The target is the bacterial molybdopterin synthase sulfur carrier subunit.

Target sequence: MQIAVHCYGATRLHTGSDTLMLSLPEPATVADALAALASRSEAFAALLKQCAVAIGDELVRRTHPLKPGDELALLPPVAGG

Starting nanobody, numbered sequentially along the chain: EVQLVESGGGVVQPGGSLRLSCAASGSSISGYLMAWYRQAPGKQRELVALIMPDGGAWSADSVKGRFTISRVNAKDTVYLQMNSLRPEDTALYYCYMIDIESTDDEDYWGQGTLVTVSS

Backbone model:
Amino acid sequence: MQIAVHCYGATRLHTGSDTLMLSLPEPATVADALAALASRSEAFAALLKQCAVAIGDELVRRTHPLKPGDELALLPPVAGG
Amino acid sequence: EVQLVESGGGVVQPGGSLRLSCAASGSSISGYLMAWYRQAPGKQRELVALIMPDGGAWSADSVKGRFTISRVNAKDTVYLQMNSLRPEDTALYYCYMIDIESTDDEDYWGQGTLVTVSS
């Protein structure tokens, strides 16, 4: 299945883009999408553990099942000040 | 039973400030992602800000630099400091609590607190 990923804040540094597409086997969960993204680098894997994930405005659990065409938003924390 | 009770809403002039509170009962907020949503009349509900269990925070571009979310786990309370308020911030503001690492389908909503920004 194809999943669009919207990269915000520091996640763009690790992907080089505002948006990327993932191909995942069916069935897959949000955790599976994060694992595929995490394989890009150890630094990104660490950041992804700190991210919230949303589909639209719905915050989703790591166990949330994915559907073809879902659009994930990666919401990283901002450094506290 | 887990309940979230929001407070601190009211009527304020443009440029003013309000601080919303969300008190949880029936559960500790430790380990939970806490968030604020809002719904303006005739619009869909939108995510405004969230704070991770460890304190990492995020806010939507529409409120970036004006709203600050915070949490005090010892009080089981989450806050939304709203500064430089604008008429478009007028909405019912909801507290939301979810364990993003759980396999359980449990999330919790408050009933909302109304914020009106008018000149």

All structures and binding outcomes described here are computed, and none is measured.

## Candidate 1

After mutating isoleucine 98 to leucine and serine 102 to tyrosine, how does the binder compare with the starting design?

Result: It is predicted to bind worse. Originally, Ile98 rests against target Arg61, while Ser102 grazes target Arg61 and Thr63. The candidate cannot be placed reliably on the target, and neither mutation can be blamed individually. The starting design remains the incumbent, the best design so far.

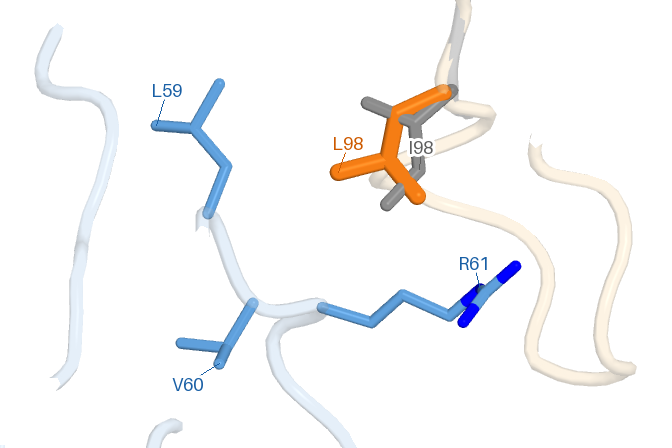
Isoleucine 98 to leucine, with the old side chain gray, the new one orange, and target Leu59, Val60 and Arg61 blue. These views use one predicted model apiece and draw its polar contacts as dashes; a bond that most other predictions lack is treated as absent in the text.

## Candidate 2

Would glutamate 101 to tyrosine, together with aspartate 107 to lysine, make a stronger or a weaker binder?

Result: Stronger, by prediction, and both mutations are carried forward. Position 101 gives up its salt bridge to target Arg62, but Lys107 forms one with target Glu58, where Asp107 only brushed target Arg61. Binder Tyr37 and Ser102 gain hydrogen bonds to target Leu59 and Thr63, respectively. Binder Ile98 shifts from target Arg61 to Val60, and binder Glu106 loses its backbone bond to that arginine. The new charge pair plausibly helps, though its effect is not isolated.

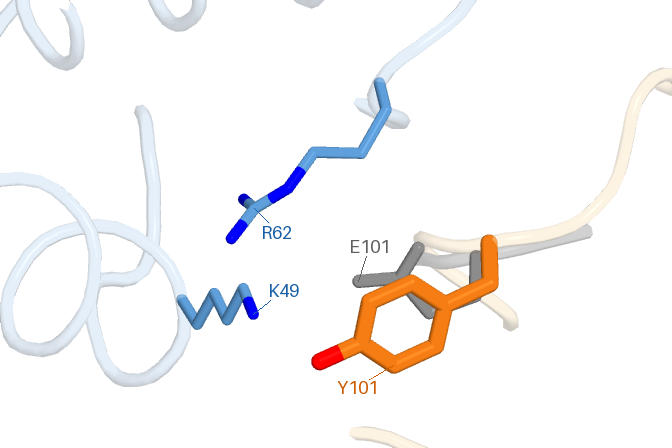
Glutamate 101 to tyrosine, with target Lys49 and Arg62.

## Candidate 3

Does serine 30 to isoleucine help or hurt?

Result: Neither, as modelled, so the incumbent stays. This CDR1 position makes no lasting target contact with either side chain, so the added hydrophobic surface apparently has nothing to cover.

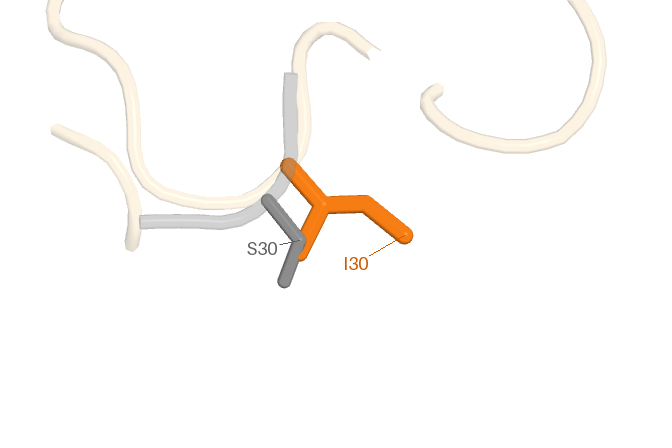
Serine 30 to isoleucine, with no target residue near enough to draw.

## Candidate 4

Are isoleucine 98 to glutamine and tyrosine 101 to asparagine likely to make the binder stickier?

Result: No, it is predicted to be far less sticky. In the incumbent's CDR3, Ile98 lies against target Val60, and Tyr101 skims target Lys49 and Arg62. The candidate has no dependable pose. A polar amide may suit the valine poorly, but either mutation could be responsible.

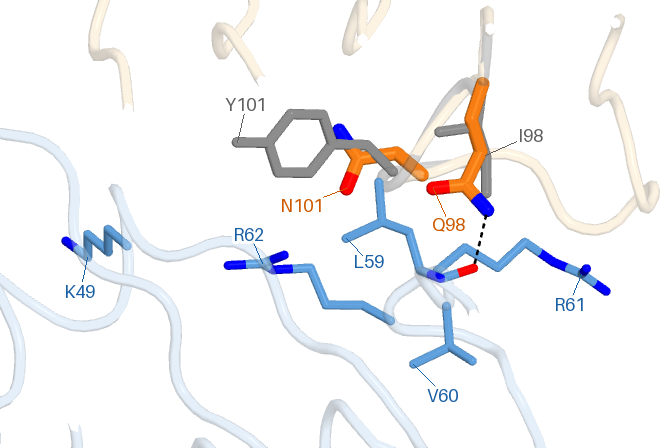
Isoleucine 98 to glutamine and tyrosine 101 to asparagine, with target Lys49 and Leu59 through Arg62.

## Candidate 5

Following leucine 50 to phenylalanine and isoleucine 100 to proline, how does the binder compare with the incumbent?

Result: Its computed binding is worse. In CDR2, Phe50 meets the same target residues as leucine does: Ala52, Leu59 and Leu75. Pro100 keeps the backbone hydrogen bond with target Arg62. Contacts appear elsewhere with target Lys49, Leu59 and Arg61, but binder Met52 and Tyr96 lose their packing against target Ala52 and Leu59, respectively. Extra bulk or a stiffer loop may be unsettling these neighbors.

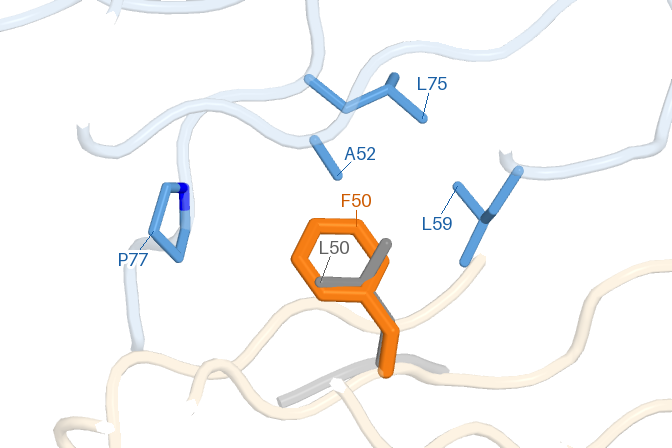
Leucine 50 to phenylalanine, with target Ala52, Leu59, Leu75 and Pro77.

## Candidate 6

Would tyrosine 101 to aspartate give a stronger or a weaker binder?

Result: Weaker, the prediction suggests. Tyr101 lightly touches target Lys49 and Arg62, whereas Asp101 only grazes the arginine and forms no salt bridge. Placing an opposite charge nearby does not seem to make up for losing the ring.

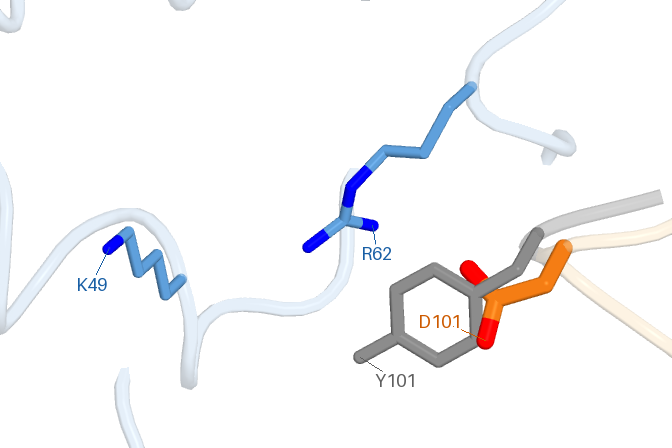
Tyrosine 101 to aspartate, with target Lys49 and Arg62.

## Candidate 7

Does tyrosine 96 to proline help or hurt?

Result: It hurts predicted binding greatly. Tyr96, at the base of CDR3, presses against target Leu59, and with proline no convincing complex emerges. Proline removes the aromatic ring and restricts the backbone, either of which could matter.

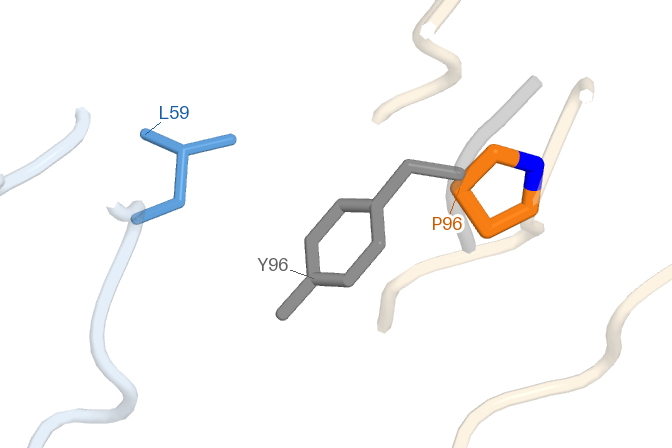
Tyrosine 96 to proline, with target Leu59.

## Candidate 8

Is aspartate 104 to glutamine likely to make the binder stickier?

Result: Yes, it is expected to be stickier, and Gln104 joins the incumbent. Both residues only brush target Arg61, so the contacts do not explain the gain. Removing a charge from an acidic stretch of CDR3 might ease repulsion within the loop.

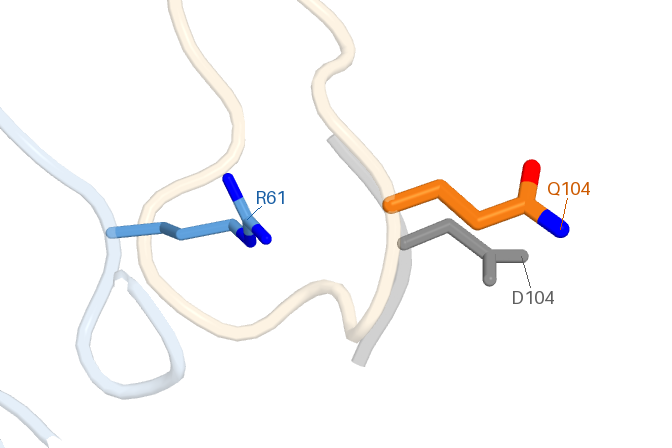
Aspartate 104 to glutamine, with target Arg61.

## Candidate 9

After serine 102 to threonine, how does binding compare with the incumbent's?

Result: It is modelled as far worse. The backbone of Ser102 hydrogen-bonds to target Thr63. Thr102 loses that bond and merely skims target Arg61 and Thr63, although binder Thr103 gains a backbone bond to the arginine. Threonine branches close to the backbone and may reshape the loop.

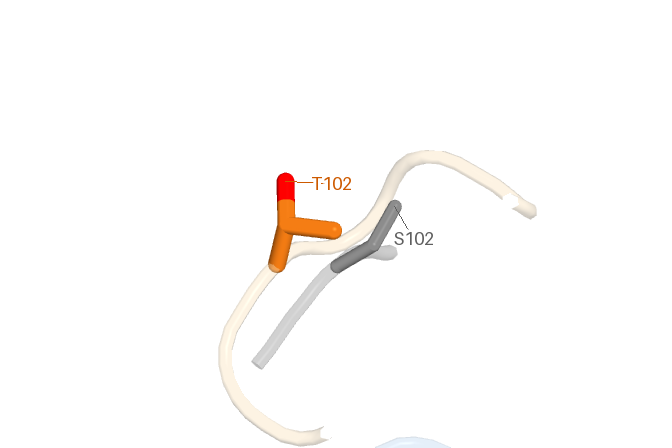
Serine 102 to threonine, with no target residue near enough to draw.

## Candidate 10

Would aspartate 105 to valine make a stronger or a weaker candidate?

Result: Much weaker, by prediction. Asp105 in CDR3 forms a salt bridge with target Arg61. Uncharged valine hardly reaches the arginine, making the lost charge pair the likely cause.

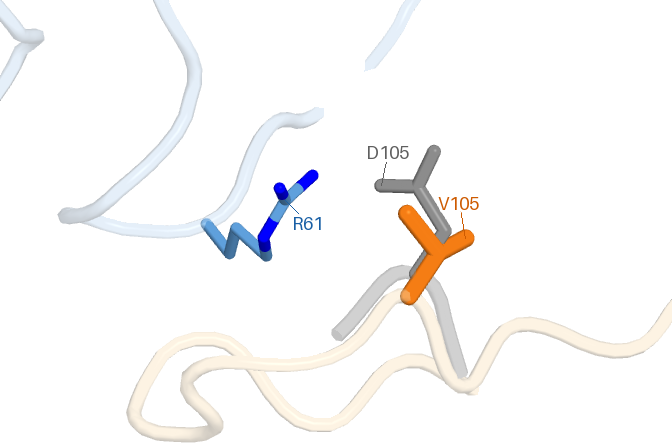
Aspartate 105 to valine, with target Arg61.

## Candidate 11

Does methionine 52 to glutamate help or hurt?

Result: It hurts computed binding severely. Binder Met52, in CDR2, lies against target Cys51 and Ala52, while the glutamate version has no trustworthy placement. Burying a charge against this nonpolar patch is probably costly.

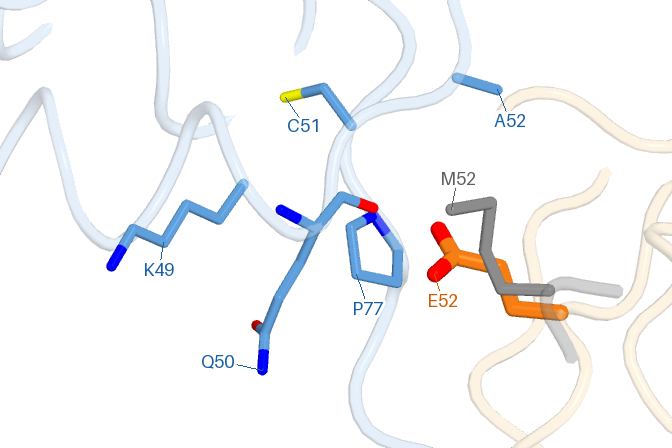
Methionine 52 to glutamate, with target Lys49 through Ala52 and Pro77.

## Candidate 12

Are leucine 33 to isoleucine and glycine 56 to aspartate likely to make the binder stickier?

Result: No, it is expected to be far less sticky. Position 33 in CDR1 grazes target Ala52 and Leu59 either way. In CDR2, Gly56 only brushes target Pro77, whereas Asp56 settles against target Pro77, Val78 and Ala79. However, binder Met52 leaves target Cys51 and Ala52 for Pro77, and binder Ser102 loses its bond to target Thr63. These losses may outweigh the added contacts, though the two mutations cannot be judged separately.

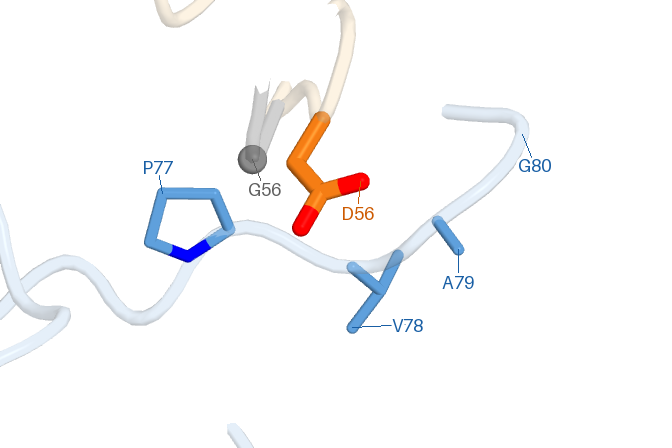
Glycine 56 to aspartate, with target Pro77 through Gly80.

## Candidate 13

Following isoleucine 100 to threonine, how does the binder compare with the incumbent?

Result: It is predicted to bind far worse. Ile100 in CDR3 leans on target Arg61 and shares a backbone hydrogen bond with target Arg62. With threonine the pose is uncertain. The larger, nonpolar side chain may help hold the backbone in position.

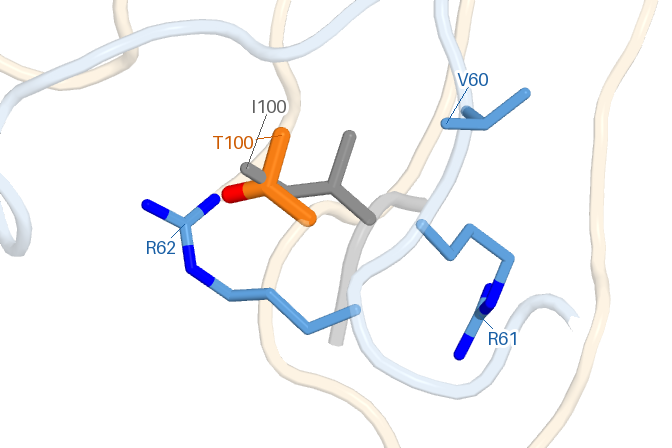
Isoleucine 100 to threonine, with target Val60, Arg61 and Arg62.

## Candidate 14

Would aspartate 105 to tryptophan yield a stronger or a weaker binder?

Result: Far weaker, as modelled. Tryptophan cannot replace the salt bridge to target Arg61, and no reliable complex is found. As with valine, the missing charge is a likely reason, perhaps compounded by bulk.

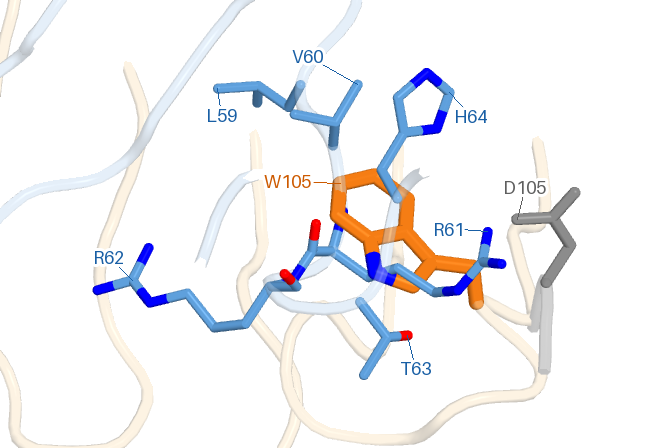
Aspartate 105 to tryptophan, laid onto the earlier design's pose, with target Leu59 through His64.

## Candidate 15

Does alanine 57 to methionine help or hurt?

Result: Neither, by prediction, so alanine stays. Both residues make the same backbone-to-backbone hydrogen bond from CDR2 to target Val78, which probably explains why the side chain matters little.

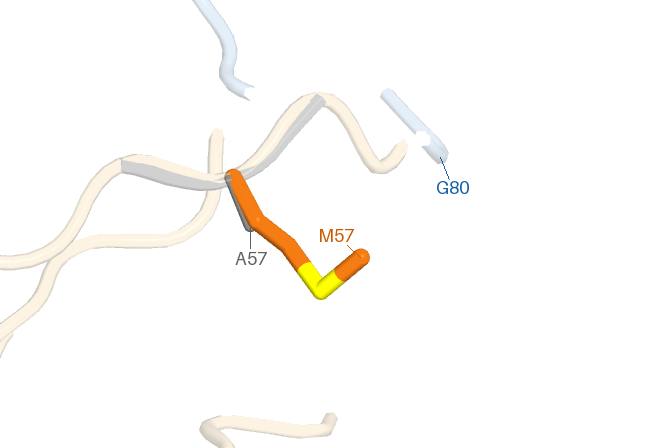
Alanine 57 to methionine, with target Gly80.

## Candidate 16

Is tyrosine 96 to asparagine likely to make the binder stickier?

Result: No, computed binding is far weaker. Tyr96 now both rests on target Leu59 and hydrogen-bonds to its backbone. Asn96 keeps no stable target contact, although binder Leu33 gains packing against that leucine. Together with the proline result, this suggests that tyrosine's reach and ring matter.

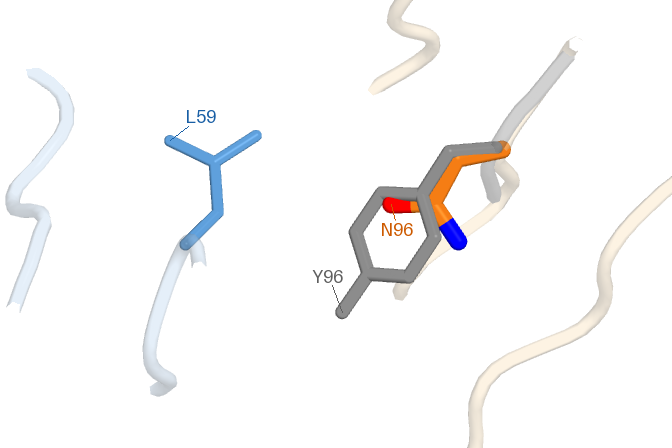
Tyrosine 96 to asparagine, with target Leu59.

## Candidate 17

After aspartate 105 to asparagine, how does the binder compare with the incumbent?

Result: It is expected to bind worse. Asparagine has nearly the same shape but no charge, and the salt bridge with target Arg61 fades to a glancing contact. The penalty is smaller than with valine or tryptophan, suggesting that size and polarity count alongside charge.

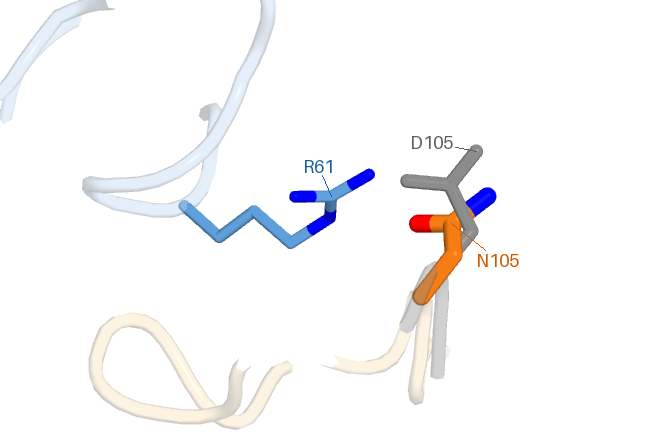
Aspartate 105 to asparagine, with target Arg61.

## Candidate 18

Would serine 102 to alanine make a stronger or a weaker binder?

Result: Stronger, as computed, and Ala102 is kept. The backbone hydrogen bond to target Thr63 survives without the serine hydroxyl, and the contacts do not explain the improvement. Given the result with threonine, and less directly with tyrosine, a small side chain seems to suit this position.

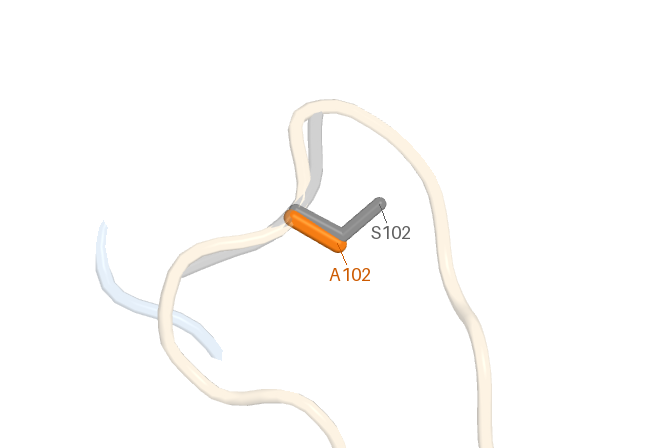
Serine 102 to alanine, with no target residue near enough to draw.

## What the predictions favor

Candidate 18 is the best design overall, carrying glutamate 101 to tyrosine, serine 102 to alanine, aspartate 104 to glutamine and aspartate 107 to lysine. It is predicted to bind far better than the starting design, with moderate confidence in the modelled interface.

Final sequence: EVQLVESGGGVVQPGGSLRLSCAASGSSISGYLMAWYRQAPGKQRELVALIMPDGGAWSADSVKGRFTISRVNAKDTVYLQMNSLRPEDTALYYCYMIDIYATQDEKYWGQGTLVTVSS

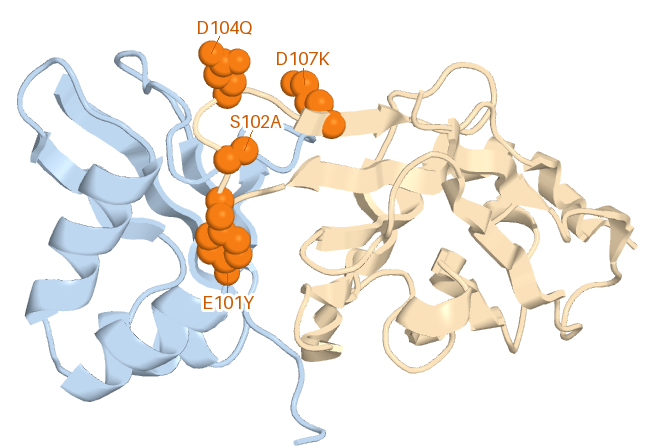
The final complex, with the target pale blue, the binder pale orange and the mutated side chains as orange spheres.

The predictions favor hydrophobic and aromatic side chains around target Leu59, supplied by binder Tyr37, Leu47, Leu50 and Tyr96, with both tyrosines also bonding to its backbone. Nonpolar packing continues with binder Met52 on target Cys51 and Ala52, binder Trp58 on target Leu75 and Pro76, and binder Ile98 on target Val60.

Charges are favored at binder Asp105, paired with target Arg61, and probably at binder Lys107, paired with target Glu58. Neutral residues do well at binder positions 104 and 101, where tyrosine finally rests against target Arg62. Backbone hydrogen bonds link binder positions 57, 100 and 102 to target Val78, Arg62 and Thr63, respectively. Position 57 tolerates methionine, but 100 favors isoleucine and 102 a small side chain.

The predictions argue against removing the charge at binder position 105 or the ring at 96, and against placing an acid at 52, a small polar residue at 100, or a branched or bulky one at 102.